# Editing a minibinder against an Anaerolineaceae heavy metal transporter

The target is a heavy metal transporter from Anaerolineaceae, possibly a single domain of it.

Target sequence: METKTYSIPNIHCMHCIKRIQEAVLAIEGVDFAEADLVSLSLTVDFEAPASDQIIRQTLEGIGYPATV

Starting binder: SLSEEEKEKIVKAMKKIVKAIKEKQSGEVIRALVEELLSMFDDPDVREVVKEFIEDIQRQMELLDDDDELDDEDELAEFFAQRLIHRIRRRLRA

Folding the sequences together gives this model.
Amino acid sequence: METKTYSIPNIHCMHCIKRIQEAVLAIEGVDFAEADLVSLSLTVDFEAPASDQIIRQTLEGIGYPATV
Amino acid sequence: SLSEEEKEKIVKAMKKIVKAIKEKQSGEVIRALVEELLSMFDDPDVREVVKEFIEDIQRQMELLDDDDELDDEDELAEFFAQRLIHRIRRRLRA
């Protein structure tokens, strides 16, 4: 189980957060996903088959690309 | 794990807490509502997660301007309730 925190500058409201969390939690291998409006970040706990690349691709696909 | 009944109780408790914070009710009122929520949990690890979570949302809501909370009060409370549920699940699975 790996934990990573992603910077997502496009977060701007609670609806953004709900959309991000739902999409990332739907990825097989993701156990925890919490996006924060104050820090504009997403913390994810994941293991295979989920990966950093898949998470980043998912975020980009829904319009919330991670910068770091 | 949390039952659907327990999740509903968490949502109801969170609605009271969020309302009290938004109305700037006294610390005694807010503490009483938090104790009501804590009374649902016997596991000391879960109780600590709940305490830390409440401190987090109190700090966040104090820092946010009223303009930043244009979303429905009940929607905000349900959001925080689901976040608390997820943090409890994370703690119990670790």

Every structure and every change in binding described here comes from computation, not measurement.

## Candidate 1: E75D, F79R, R87H

All three edits lie in the binder's fourth helix. E75 grazes the target's H15 and K18, F79 rests against its helical M14, I17 and K18, and R87 forms a salt bridge with its strand residue E34.

This variant is predicted to be a much weaker binder than the starting design, which remains the running best. It has no reliable modelled pose, so its contacts cannot be read. Putting a charge on a largely nonpolar patch beside a lysine could be costly, as could losing the salt bridge, but the edits cannot be separated.

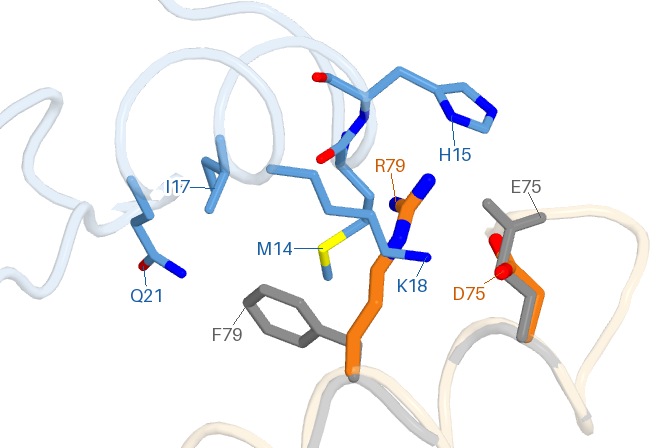
F79R and E75D, overlaid on the earlier design's pose near M14, H15, I17, K18 and Q21, with old side chains gray, new ones orange and target residues blue. Dashes in these pictures mark polar contacts in a single prediction; the description keeps to bonds found in a majority of the models.

## Candidate 2: L63V

L63, in the binder's third helix, makes no consistent contact with the target.

The change is predicted to help binding, and L63V joins the running best. V63 sits against the target's loop residues L37 and V38. The binder's L64 also reaches L37 and its E75 reaches M14, although its D56 now lies near the like-charged target residue D36. The shorter side chain may let the helix settle closer to this hydrophobic loop.

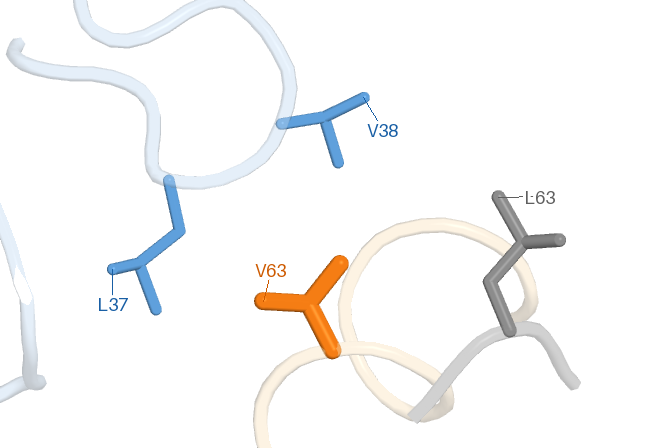
L63V beside the target's L37 and V38, with the old binder overlaid on the new pose.

## Candidate 3: R59Q, E75L

R59, in the third helix, leans on the target's V38, while E75 touches its M14.

With both edits, predicted affinity is about the same, and neither is kept. Q59 still meets V38, but L75 has no lasting contact. Elsewhere, the binder's Q60 hydrogen-bonds to the target's D36, and its D67 engages C13 and the M14 backbone. These gains may offset the loss, or the original side chains may simply contribute little.

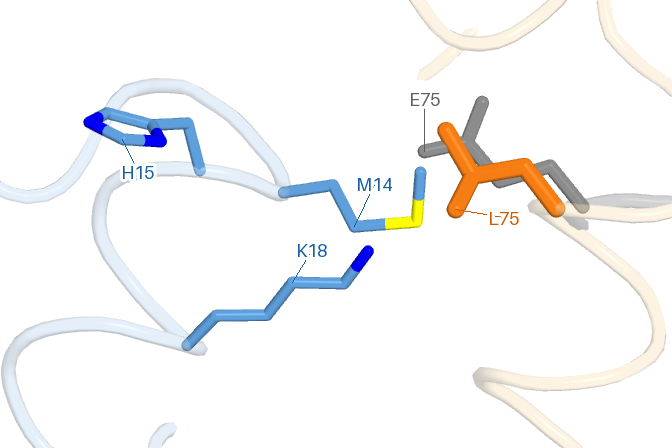
E75L with the target's M14, H15 and K18.

## Candidate 4: R59N, F79I

R59 contacts the target's V38, and the ring of F79 covers its M14, I17 and K18.

Once these edits are in the sequence, affinity is expected to be lower, so both are dropped. N59 loses V38, and I79 keeps only K18. The binder's R83 also loses salt bridges to the target's E34 and D36. Isoleucine branches close to the backbone and may fit this patch poorly, though the shortened residue 59 could share the blame.

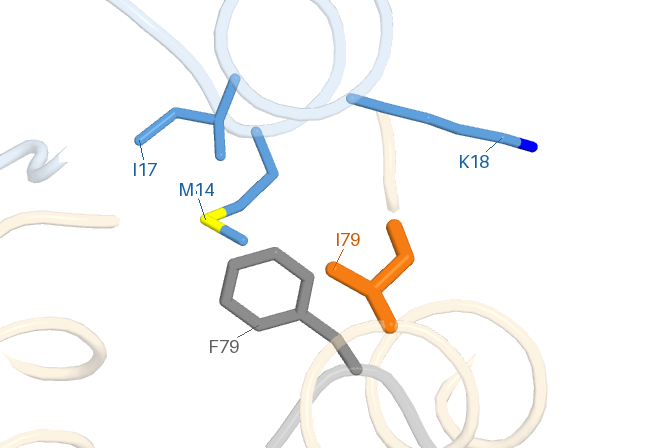
F79I with the target's M14, I17 and K18.

## Candidate 5: R59L, R87A

R59 lies against the target's V38. R87 both presses on the target's E34 and pairs with its charge.

The variant is predicted to bind far less strongly than the running best and is set aside. L59 only brushes V38, A87 makes no stable contact, and the binder's R83 loses its hydrogen bond to the target's Q21. Since position 59 has already tolerated losing its charge, the missing salt bridge at 87 is the likelier cause.

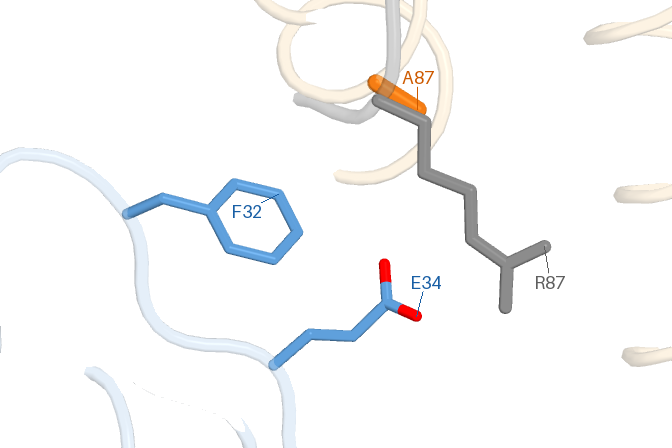
R87A with the target's F32 and E34.

## Candidate 6: H86L, A94Q

H86, in the fourth helix, contacts the target's L25 and F32 and hydrogen-bonds to its A33 backbone. A94, at the binder's C-terminus, has no regular partner.

In the prediction, this variant binds about as well as the running best, and it is not carried forward. L86 retains L25 and F32 without the hydrogen bond, and Q94 stays unengaged. Position 86 appears to need nonpolar contact more than a polar group.

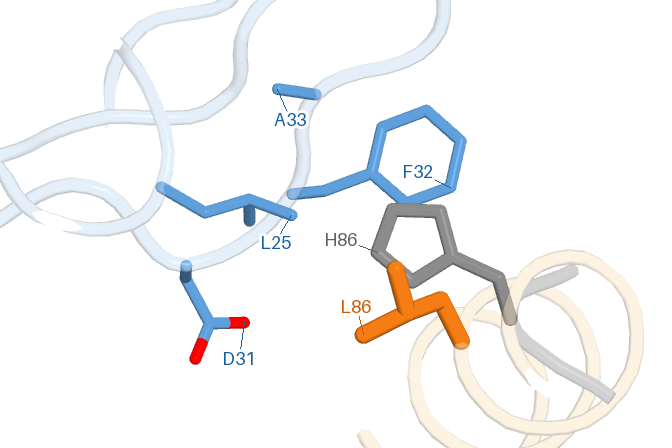
H86L with the target's L25, D31, F32 and A33.

## Candidate 7: R93E

R93, near the end of the fourth helix, forms salt bridges with two target strand residues, D31 and D45.

The change is predicted to hurt binding severely and is rejected. E93 holds neither aspartate, and farther along the helix the binder's R83 loses its bridges to E34 and D36. This single edit replaces attraction with likely repulsion, which suggests that the acidic pair needs a positive partner.

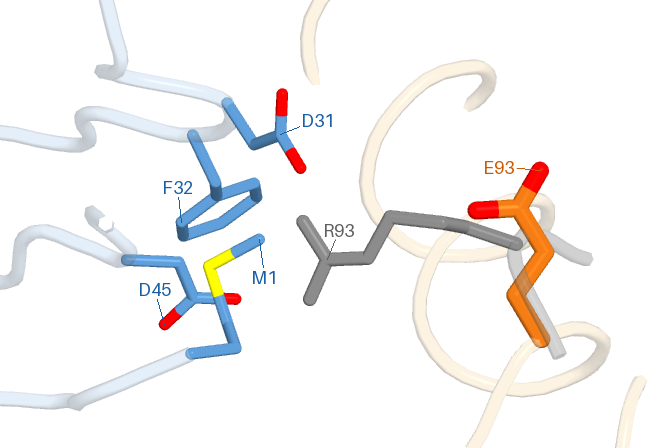
R93E with the target's M1, D31, F32 and D45.

## Candidate 8: D67F, R83I

D67, in the loop before the fourth helix, skims the target's H12 and C13. R83, in that helix, hydrogen-bonds to the target's Q21 and A35 backbone and forms salt bridges with E34 and D36.

Predicted affinity worsens, and the running best stands. F67 finds no steady partner, while I83 merely rests on E34. Isoleucine's side chain can make neither hydrogen bonds nor salt bridges, so the loss of that polar network is a plausible cause, though D67F is not tested separately.

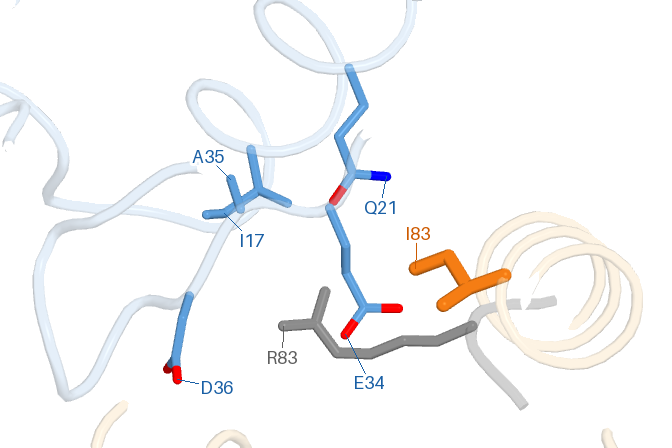
R83I with the target's I17, Q21, E34, A35 and D36.

## Candidate 9: D67E, R93L

D67 has only glancing contact with the target's H12 and C13, whereas R93 bridges its D31 and D45.

With these edits in place, modelled affinity is lower, and neither is retained. E67 makes no consistent contact, and L93 scarcely reaches D31. The penalty is smaller than with R93E, as might be expected if leucine gives up the attraction without adding repulsion.

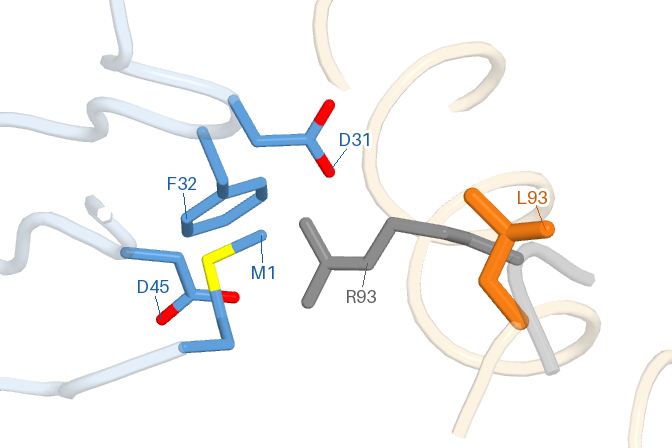
R93L with the target's M1, D31, F32 and D45.

## Candidate 10: E69A, R90K

The binder's loop residue E69 lightly touches the target's C13. R90, in the fourth helix, lies on the target's F32 and forms a salt bridge with D45.

This variant is computed to bind much less strongly than the running best and is discarded. Yet K90 keeps both contacts, and A69 gains one with the target's H15. The binder's R83 loses its salt bridges, but that also happens with milder setbacks. The contacts do not explain a drop this large.

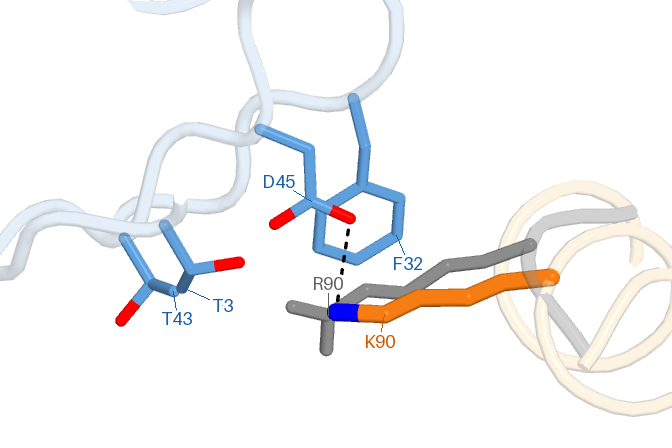
R90K with the target's T3, F32, T43 and D45.

## Candidate 11: E75H, R90L

E75 touches the target's M14, and R90 engages its F32 and D45.

The variant is predicted to be a far weaker binder than the running best, so both edits are left behind. No dependable pose emerges. Position 75 has accepted leucine before, which casts suspicion on R90L: leucine could offer F32 a nonpolar surface but cannot pair with D45.

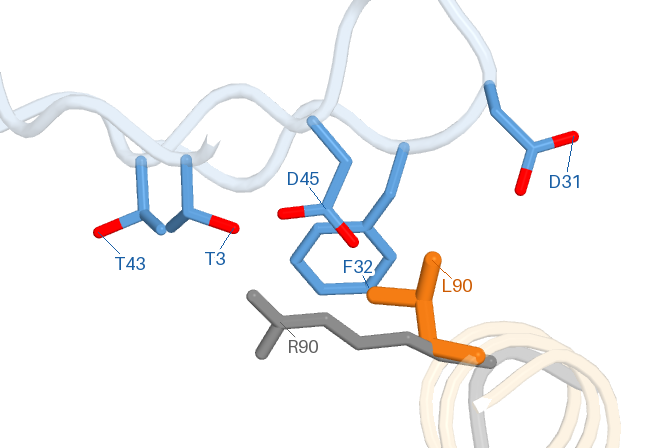
R90L, overlaid on the earlier design's pose, with the target's T3, D31, F32, T43 and D45.

## Candidate 12: R87A

Here R87, which lies along the target's E34 and forms a salt bridge with it, is replaced on its own.

The edit is predicted to hurt binding badly and is not kept. A87 loses E34 and only grazes F32, while the binder's H86 loses the target's L25. R87A is therefore enough to produce a large drop like that of candidate 5, probably because alanine has neither the reach nor the charge to engage E34.

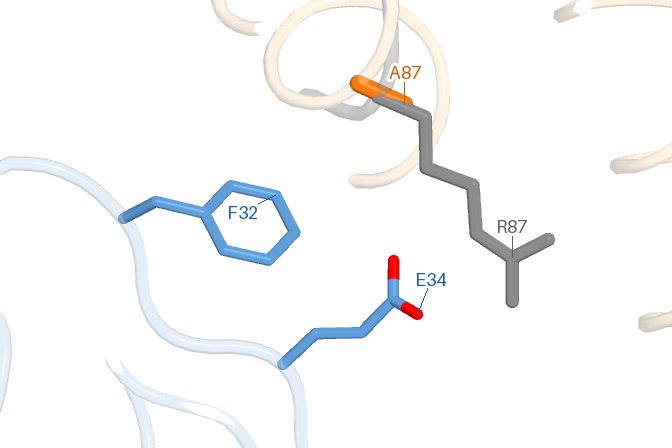
R87A with the target's F32 and E34.

## Candidate 13: L64F

L64, at the start of the binder's loop, rests on the target's L37.

Predicted affinity is essentially maintained, and the running best keeps its leucine. F64 touches the target's M14 as well as L37. The added contact brings no evident benefit, suggesting that bulk at this position counts for little.

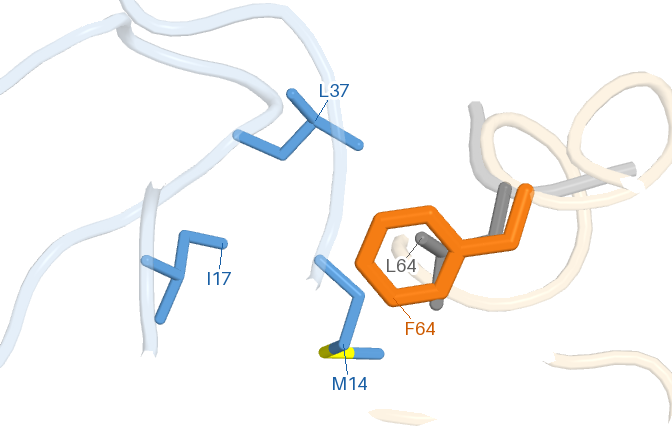
L64F with the target's M14, I17 and L37.

## Candidate 14: R83K

R83 spans the target's helix and strand, hydrogen-bonding to Q21 and the A35 backbone and pairing with E34 and D36.

Once R83K is in the sequence, affinity is expected to be higher, and this becomes the running best. K83 keeps both hydrogen bonds and still lies against E34, though neither salt bridge appears. The binder's Q60 gains contact with the target's L37, including a backbone hydrogen bond, and its D68 reaches C13. Lysine's smaller tip may allow a better overall fit while preserving the hydrogen bonds.

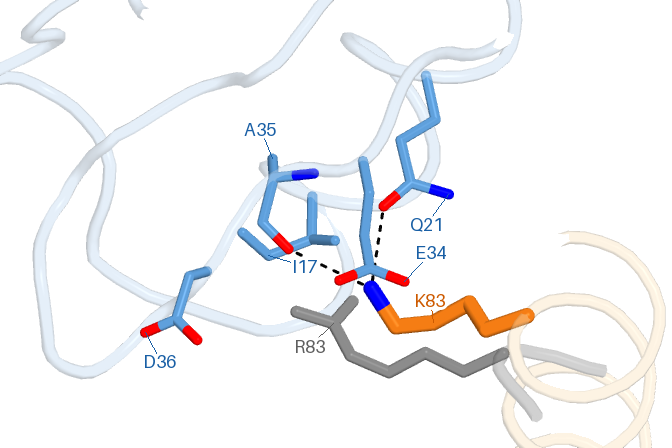
R83K with the target's I17, Q21, E34, A35 and D36.

## Candidate 15: F79L, H86L

F79 covers the target's M14, I17 and K18. In the current running best, H86 contacts only its F32.

The variant is predicted to bind more strongly, and both edits are carried forward. L79 holds M14 and K18, L86 contacts L25 as well as F32, and the binder's K83 gains a salt bridge with E34. Leucine at 79 retains the M14 contact that isoleucine lost, perhaps because it branches farther from the backbone. H86L was part of a neutral pair earlier, but on a different background, so neither edit can take sole credit.

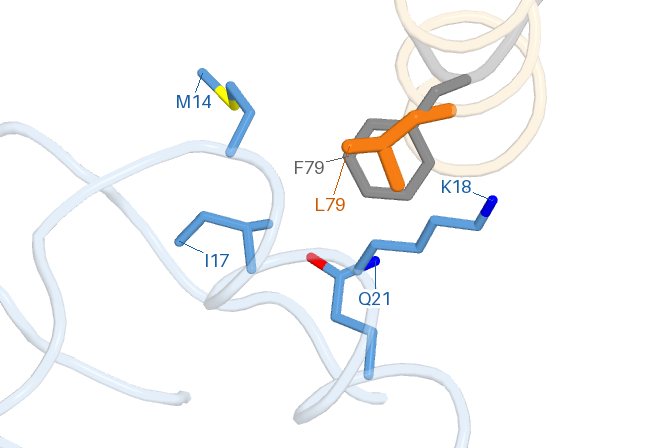
F79L with the target's M14, I17, K18 and Q21.

## Candidate 16: R89S, R90K, R93K

These three fourth-helix arginines face the target's strands. R89 binds D31 through a salt bridge and a backbone hydrogen bond, R90 engages F32 and D45, and R93 bridges D31 and D45.

This variant is a weaker binder than the running best in the prediction, and the arginines stay. K90 preserves its contacts, but S89 disengages and K93 hardly touches D31, leaving that aspartate without either salt bridge. Positive charge alone may be insufficient at 93, where arginine's longer reach and broad tip can serve two carboxylates.

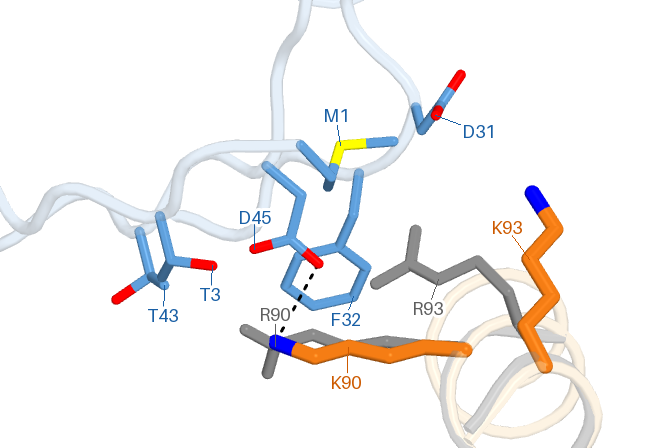
R90K and R93K with the target's M1, T3, D31, F32, T43 and D45.

## Candidate 17: L64A, L70M

Both edits are in the binder's loop. L64 now touches the target's M14 and L37, and L70 touches M14.

Together the changes are predicted to help binding, and both enter the running best. A64 barely reaches L37, while M70 extends across M14 and K18. The binder's Q60 regains the L37 contacts it lost in candidate 15, and its E75 forms a salt bridge with K18. Trimming residue 64 may let the surrounding residues settle, or methionine's reach may help.

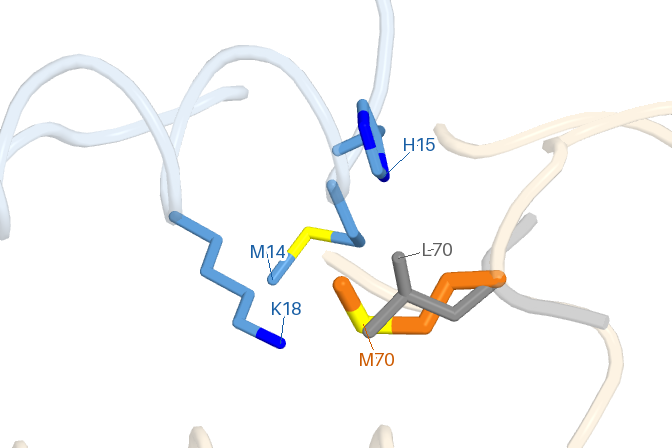
L70M with the target's M14, H15 and K18.

## Candidate 18: K83Y, R93A

K83 hydrogen-bonds to the target's Q21 and A35 backbone and pairs with E34. R93 bridges the target's D31 and D45.

Predicted affinity worsens sharply, and the edits are rejected. Y83 keeps both hydrogen bonds and adds contact with I17, but gives up the salt bridge. A93 has no lasting contact, and the binder's R89 also loses its bridge to D31. Removing two positive charges from this acidic face probably outweighs the extra packing, and the earlier results at 93 make R93A a likely contributor.

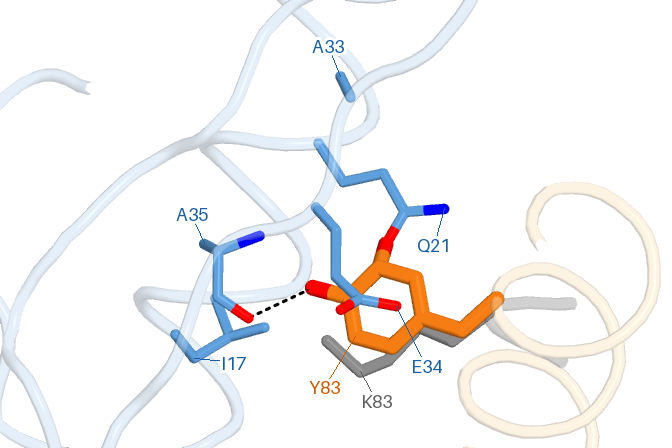
K83Y with the target's I17, Q21, A33, E34 and A35.

## Candidate 19: D65P, E69P, M70L

In the binder's loop, D65 has no regular target contact, E69 brushes the target's H15, and M70 lies on its M14 and K18. M70L restores the original leucine.

The variant is predicted to bind more strongly than the running best and replaces it. P65 meets the target's C13, P69 meets H15, and L70 covers M14, H15 and K18. The binder's D68 adds a hydrogen bond to the H15 backbone. Prolines restrict backbone motion and may hold the loop in a shape that suits the start of the target's helix, although no edit is isolated.

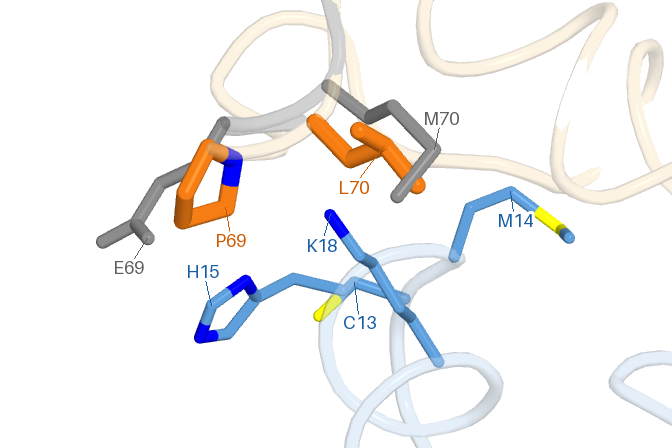
M70L and E69P with the target's C13, M14, H15 and K18.

## The overall best design

Candidate 19 is the overall best, with a confidently modelled interface and predicted binding far stronger than the starting design's. It carries L63V, L64A, D65P, E69P, F79L, R83K and H86L.

Final binder: SLSEEEKEKIVKAMKKIVKAIKEKQSGEVIRALVEELLSMFDDPDVREVVKEFIEDIQRQMEVAPDDDPLDDEDELAELFAQKLILRIRRRLRA

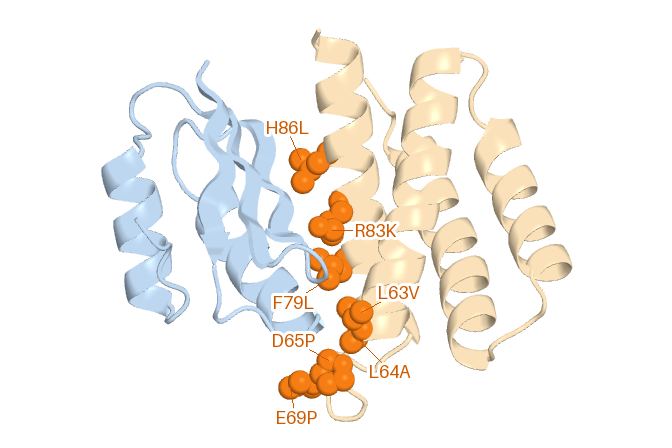
The whole final complex, with the target pale blue, the binder pale orange and side chains that differ from the start shown as orange spheres.

## What this target wants from a binder

The predictions favor a helix that lays long, positive side chains along the target's acidic strands. The binder's R87 pairs with the target's E34, R90 with D45, and R93 with D31 and D45, while R89 hydrogen-bonds to the D31 backbone. Single edits support R87 and R93 directly, whereas the case for R89 and R90 rests on combined edits. At binder position 83, lysine is preferred, reaching the target's E34 and A35 backbone.

Beside these charges, the predictions favor moderately sized nonpolar residues. The binder's V63 sits on the target's L37, L86 on L25 and F32, and L79 on K18, while its L70, L76 and F80 gather around M14. The binder's Q60 adds hydrogen bonds to D36 and the L37 backbone. In the binder's loop, the best design has a small residue at 64 and prolines at 65 and 69, which meet the target's C13 and H15, with D68 hydrogen-bonding to the M14 and H15 backbone.

The changes to avoid, according to the predictions, are shortening, neutralizing or reversing the charge of the arginines facing the strands, even by swapping in lysine. Arginine or isoleucine at 79, and isoleucine or tyrosine at 83, appear only in variants predicted to bind less well, though always alongside other edits. Extra bulk at 64 brings no predicted gain.